# Shaping a minibinder for an HNH nuclease domain

Our target is an HNH nuclease domain-containing protein from Mycoplasmatota, possibly just one domain of the full protein. The site we are looking at combines a stretch of helix with neighboring loops.

Here is the target sequence: MDVYKVWELARKCYCSEDNCLNNHRLCAICNGKLLKAAHQSEQPNSTYAWNIDHKIPKSRGGTNQINNLQITHIECNSKKGG

And here is the starting binder, 74 residues long: GPPSSSISSAALEAFTELVNRVLEERPGATPEEVDDIGEEEISRLVGEDDFEAYYELMMAFISIVEAAFAAARR

Co-folded model of the target and the binder:
Amino acid sequence: MDVYKVWELARKCYCSEDNCLNNHRLCAICNGKLLKAAHQSEQPNSTYAWNIDHKIPKSRGGTNQINNLQITHIECNSKKGG
Amino acid sequence: GPPSSSISSAALEAFTELVNRVLEERPGATPEEVDDIGEEEISRLVGEDDFEAYYELMMAFISIVEAAFAAARR
Repeated sequence: MDVYKVWELARKCYCSEDNCLNNHRLCAICNGKLLKAAHQSEQPNSTYAWNIDHKIPKSRGGTNQINNLQITHIECNSKKGG
Repeated sequence: GPPSSSISSAALEAFTELVNRVLEERPGATPEEVDDIGEEEISRLVGEDDFEAYYELMMAFISIVEAAFAAARR
């Protein structure tokens, strides 16, 4: 799975910084900024770190297909469970 | 033939019309609101099993939304 396909579908930031539309996205849980370079595999300790998340959790019948995937902060994803 | 990345002009026209119509009816609509409308429409168009088509249509729709919001900012 190319996680950057899911990144491209995420909500855009629309701030005034140069190259914002490429480098920024918003977390699906908290709507806070994510940085493209801060994927969990590259910068797992960044406050802007992100990974793939399921829109509908597998425990509720969600699939691993791209229309059920989103991106979230690593910390937001952890807190979603409880 | 087998297209590598083709989106029909009819689909692009329909997306453009949808975005323009939403913004005319709701001038204060956020990109998130427009994206949600587009995602539901695209899901209906391609069904649940054609994920490559879903991805390509969503990318095209998002680009149209981006252009519309850039234009509206002026």

Every structure and outcome here is computed rather than measured, so real binding may differ.

At the start, the binder's second helix meets target R11, Y14 and K55. Its third helix lies against target K5, E8, L9 and K12, and against the loop from Q65 to N67. Each round mutates the best design so far, which we call the baseline, and is judged against it.

## Round 1: F51A

Predicted engagement of the target by the F51A variant is essentially unchanged. F51, on the binder's third helix, rests against target Q65, I66 and N67. Alanine reaches only I66, while binder Y54 picks up a contact with target L9. The large ring appears dispensable, but removing it brings no advantage, so we keep the starting design.

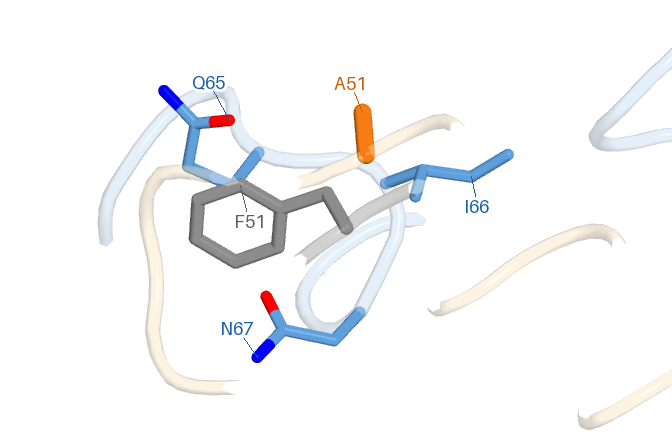
F51A beside target Q65, I66 and N67, with the old side chain in gray, the new one in orange and target residues in blue. Dashes in these pictures mark polar contacts in a single prediction; some don't hold up in repeat predictions, and the text doesn't count them.

## Round 2: F51K/Y55I

Expected affinity after F51K/Y55I is reduced. In the baseline, binder Y55 lies against target K5 and L9 and hydrogen bonds to E8. The double mutant cannot be placed reliably on the target. Since position 51 tolerates alanine, we might suspect the lost tyrosine, though the new lysine could also contribute. We keep neither mutation.

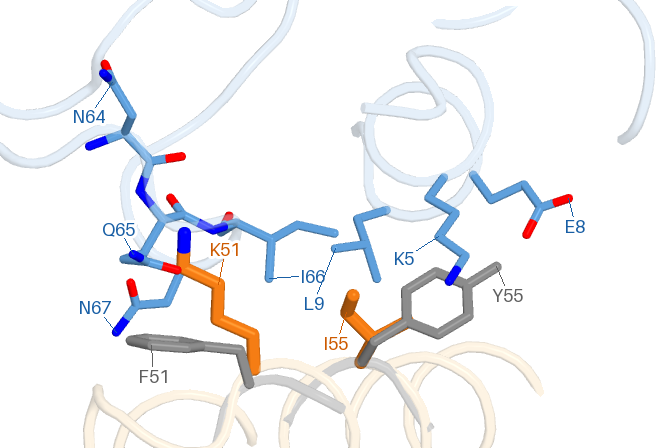
F51K/Y55I laid onto the baseline pose, with target K5, E8, L9 and N64 through N67.

## Round 3: Y55L

We try Y55L, and modelled binding drops. This time the tyrosine alone changes, and again no dependable pose emerges. Leucine is hydrophobic but has neither the flat ring nor the hydroxyl, which suggests that a greasy side chain is not enough here. Y55 stays.

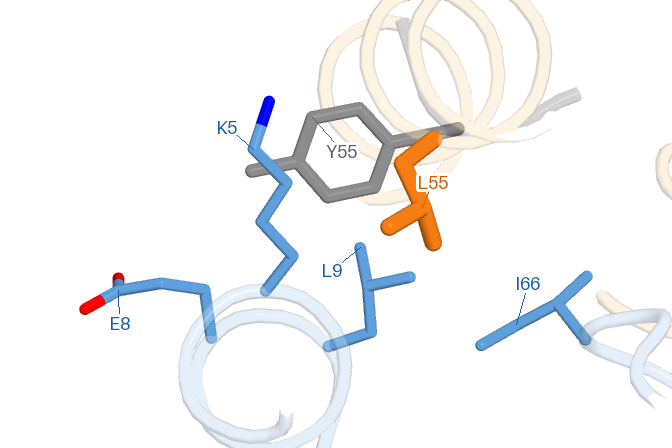
Y55L with target K5, E8, L9 and I66.

## Round 4: Y55Q

Engagement by the Y55Q variant is predicted to wane. Its placement is too uncertain for us to read new contacts. Glutamine can form hydrogen bonds, but it probably cannot replace the broad surface that tyrosine lays over target K5 and L9. The baseline stands.

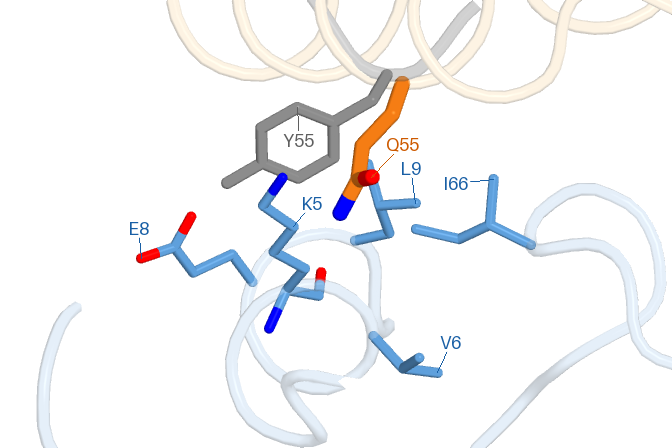
Y55Q laid onto the baseline pose, with target K5, V6, E8, L9 and I66.

## Round 5: E32N

Computed affinity after E32N is improved. On the binder's second helix, E32 leans against target R11. Asparagine preserves that contact and adds a hydrogen bond to the backbone of target K12. Its amide can donate a hydrogen bond, as a charged glutamate cannot, and that may explain the gain. E32N joins the baseline.

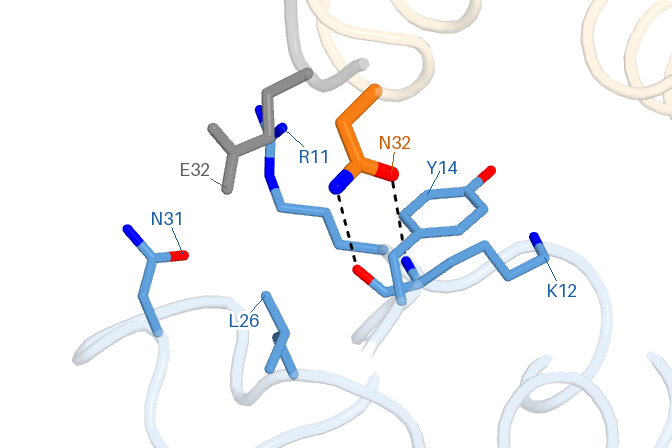
E32N with target R11, K12, Y14, L26 and N31.

## Round 6: P31R/Y55D

We try P31R/Y55D, and predicted binding drops sharply. In the current baseline, binder P31 touches target Y14, while Y55 covers target K5, L9 and I66. The variant has no trustworthy pose. Aspartate would put a charge beside hydrophobic residues, and arginine gives up proline's rigidity, but we cannot separate their effects. Both are discarded.

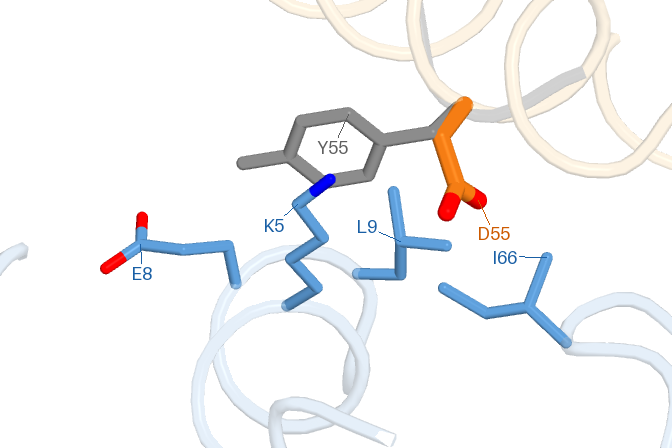
Y55D laid onto the baseline pose, with target K5, E8, L9 and I66.

## Round 7: D35R/Y54F

Modelled engagement by the D35R/Y54F variant intensifies greatly. Binder D35 has no consistent partner, whereas arginine hydrogen bonds to the backbone of target L9 and lies along A10 and R11, despite sharing R11's positive charge. At position 54, phenylalanine retains tyrosine's contacts with target I66 and N67. Farther along, binder E66 gains a salt bridge to target K12, plus a hydrogen bond and packing with Y14.

The new contacts make arginine the tempting explanation, but the mutations arrive together and the credit belongs to the pair. Both enter the baseline.

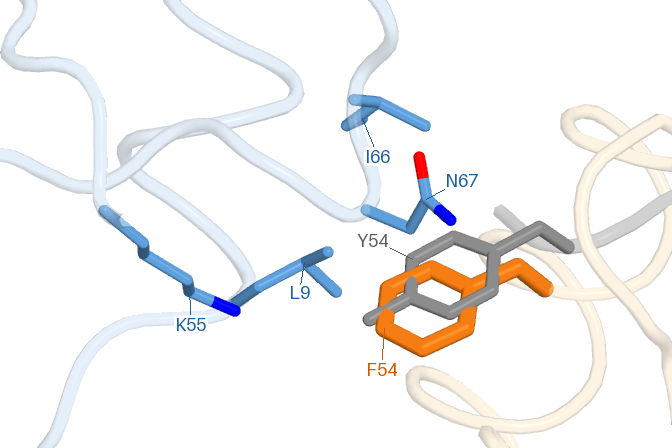
Y54F with target L9, K55, I66 and N67.

## Round 8: F51Y

Expected affinity after F51Y is about the same. Binder F51 now rests only against target Q65, and tyrosine does likewise. The added hydroxyl finds no hydrogen bond on the target, so it seems to offer nothing extra. We leave the baseline alone.

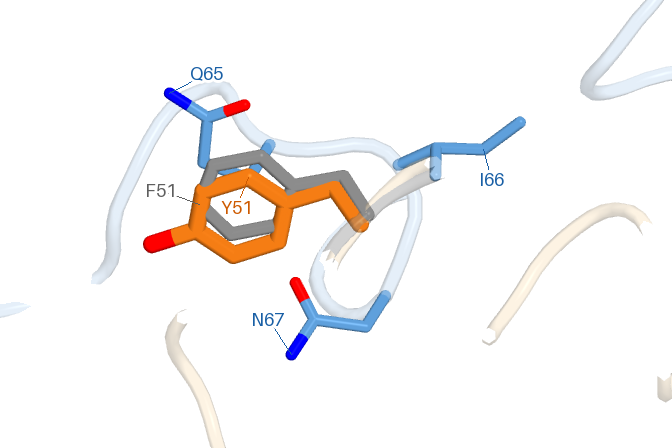
F51Y with target Q65, I66 and N67.

## Round 9: S9E

We try S9E, and computed binding holds steady. This position is on the binder's first helix, where neither serine nor glutamate makes lasting contact with the target. The new charge is presumably too remote to matter, and we do not carry it forward.

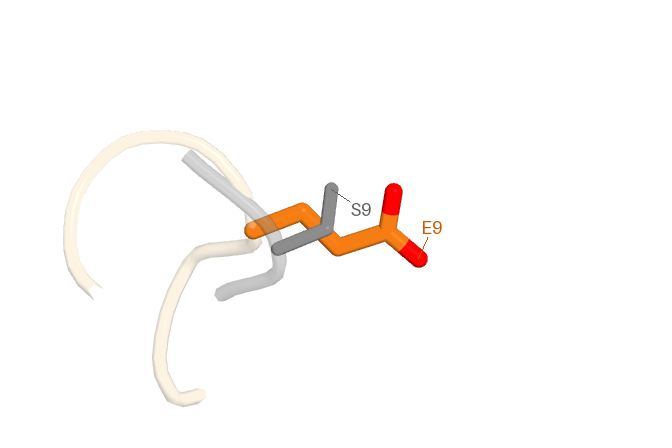
S9E, with no target residue near enough to be drawn.

## Round 10: F51N

Engagement by the F51N variant is predicted to intensify. Where phenylalanine simply leans on target Q65, asparagine fits against both Q65 and I66, hydrogen bonding to Q65 and to the backbone of I66. Recall that alanine and tyrosine make little difference here. We can infer that this target loop rewards well-placed polar groups more than bulk. F51N joins the baseline.

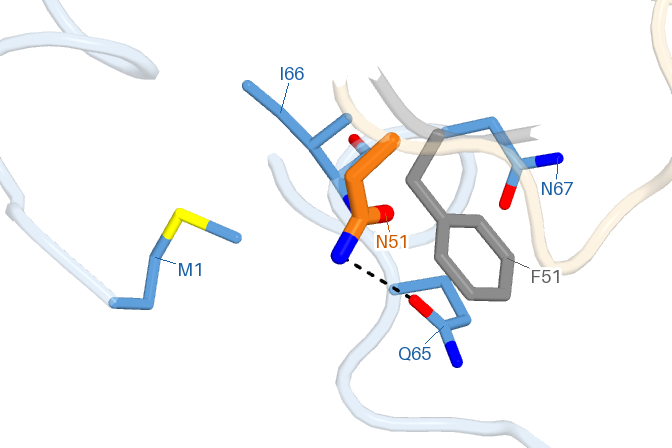
F51N with target M1, Q65, I66 and N67.

## Round 11: E39S

Modelled affinity after E39S is reduced. From the binder's second helix, E39 forms a salt bridge with target K55. Serine, short and uncharged, only grazes that lysine, and binder M59 also loses its contact with target E8. Both charge and reach are plausibly useful here, so we retain E39.

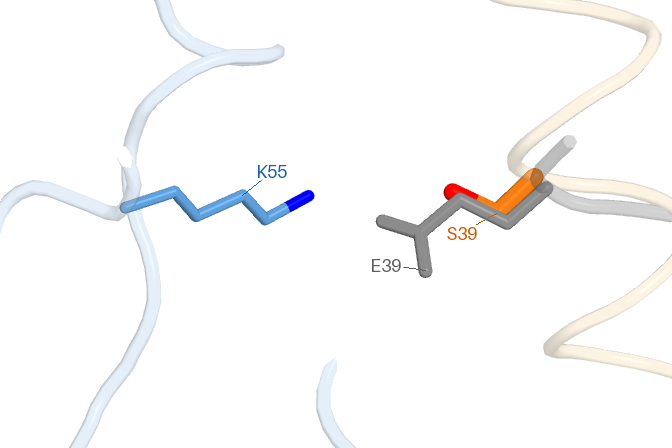
E39S with target K55.

## Round 12: Y55H

We try Y55H, and predicted binding falls steeply. Tyrosine sits on target K5, L9 and I66, but histidine turns up against target Y14, hydrogen bonding to the backbone of C15. Such different partners point to a changed binding pose. The smaller, more polar ring apparently cannot hold the original arrangement, and we keep Y55.

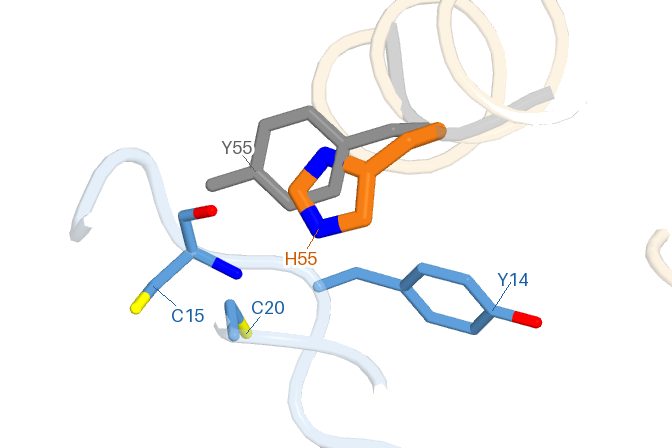
Y55H, with the baseline binder laid onto the new pose, beside target Y14, C15 and C20.

## Round 13: R35F

Computed engagement by the R35F variant wanes dramatically. Arginine's hydrogen bond to the target L9 backbone disappears, along with its contacts to A10 and R11, and phenylalanine settles against target K12 and Y14. Binder E66 loses its salt bridge to K12 and its packing with Y14. A new hydrogen bond from binder S43 to target N67 evidently does not compensate. Arginine seems to support contacts beyond its own, and it stays.

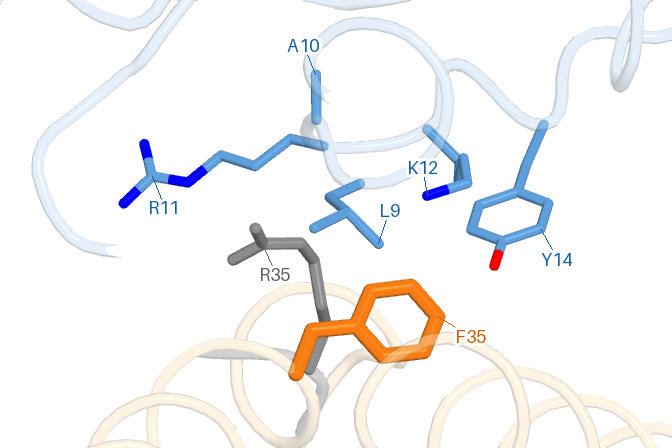
R35F with target L9, A10, R11, K12 and Y14.

## Round 14: F54L

Expected affinity after F54L is greatly reduced. In this baseline, binder F54 spans target L9, I66 and N67; leucine keeps I66 and N67 but misses L9. Binder R35 also trades its packing against target A10 and R11 for a hydrogen bond to the A10 backbone. Meanwhile, the backbone of binder D49 bonds to target Q65, and binder N51 meets target M1.

So new contacts can accompany a poorer design. The ring probably matters because it bridges the target's helix and loop, and we retain it.

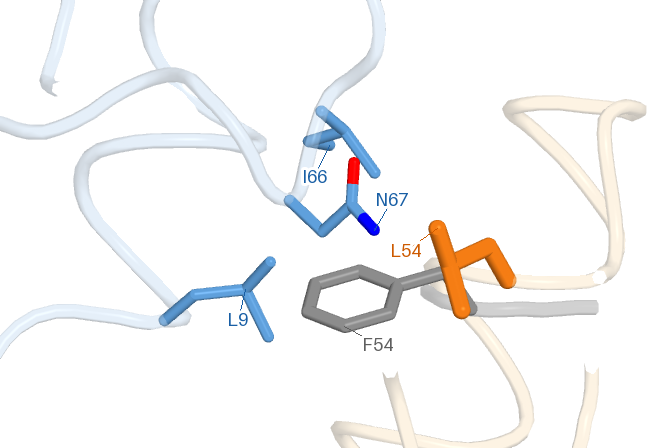
F54L with target L9, I66 and N67.

## Round 15: E48Q

We try E48Q, and modelled binding holds steady. E48 lies in a binder loop and only brushes target T63, Q65 and N67. Glutamine is similarly peripheral, skimming Q65 and N67. The charge appears to contribute little, and the baseline is unchanged.

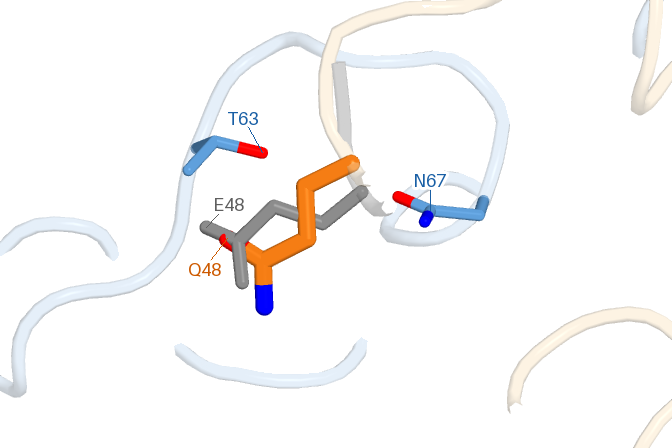
E48Q with target T63 and N67.

## Round 16: D49P

Predicted engagement by the D49P variant wanes severely. D49, in the same binder loop, makes only glancing contact with target Q65, and the variant cannot be positioned with confidence. The contacts do not explain so large a loss. Proline restricts the backbone and may distort the approach to the third helix. D49 stays.

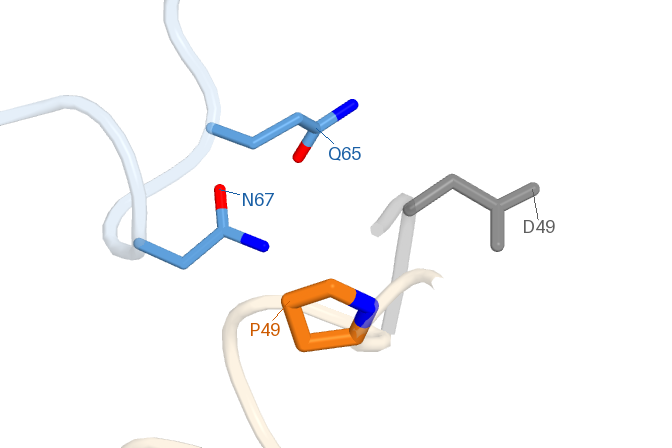
D49P laid onto the baseline pose, with target Q65 and N67.

## Round 17: E48F/M58F

Computed affinity after E48F/M58F is about the same. Binder F48 rests against target N67, which glutamate scarcely reaches, and F58 sits on target L9 as methionine does. The extra aromatic surface brings no net benefit, although opposing effects could be cancelling. Neither mutation is adopted.

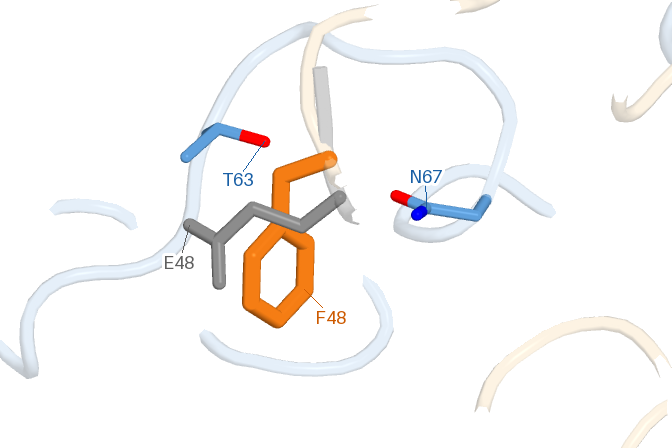
E48F with target T63 and N67.

## Round 18: R35L

We try R35L, and predicted binding drops sharply. Leucine gives up arginine's contacts with target L9, A10 and R11 and hardly reaches K12 and Y14. Binder Y55 loses target I66, and binder E66 loses its salt bridge to target K12, although binder S43 gains a hydrogen bond to target N67. As with phenylalanine, a hydrophobic side chain seems unable to replace arginine's reach and hydrogen-bonding tip. We keep R35.

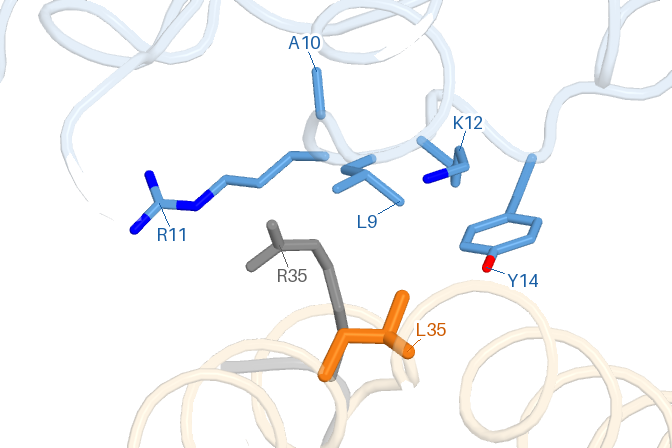
R35L with target L9, A10, R11, K12 and Y14.

## The final design and what this target wants

The best design is the baseline from round 10, carrying E32N/D35R/F51N/Y54F. It is predicted to bind far better than the start, with a confidently modelled interface.

Here is its sequence: GPPSSSISSAALEAFTELVNRVLEERPGATPNEVRDIGEEEISRLVGEDDNEAFYELMMAFISIVEAAFAAARR

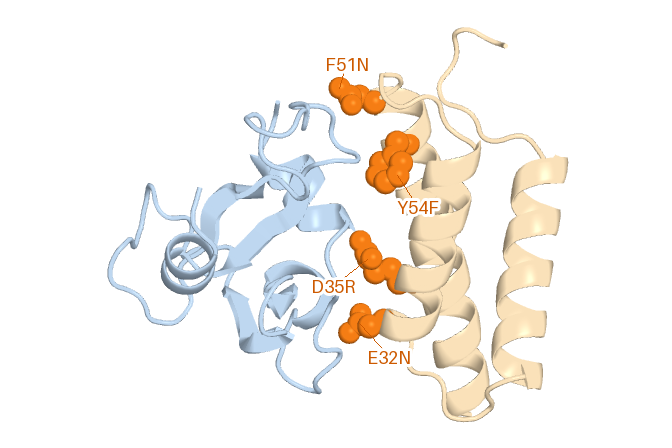
The whole final complex, with the target in pale blue, the binder in pale orange and side chains that differ from the start as orange spheres.

So what do the predictions favor? On the binder's third helix, they favor aromatic rings that span target L9 and I66: phenylalanine at 54 and tyrosine at 55. Binder M58, M59 and I62 complete the hydrophobic cover over target L9.

Around that center, they favor polar side chains that reach the target's backbone: asparagine at 32 for K12, arginine at 35 for L9, and asparagine at 51 for I66. They also prefer glutamate to serine at 39, opposite target K55. Binder D36 and E66 form modelled salt bridges with target R11 and K12, respectively, though neither is tested by mutation.

Binder positions 9, 48 and 58 appear to tolerate the substitutions tried, without benefit. The predictions steer us away from leucine at 54, smaller replacements for tyrosine at 55, hydrophobic residues at 35 and proline at 49.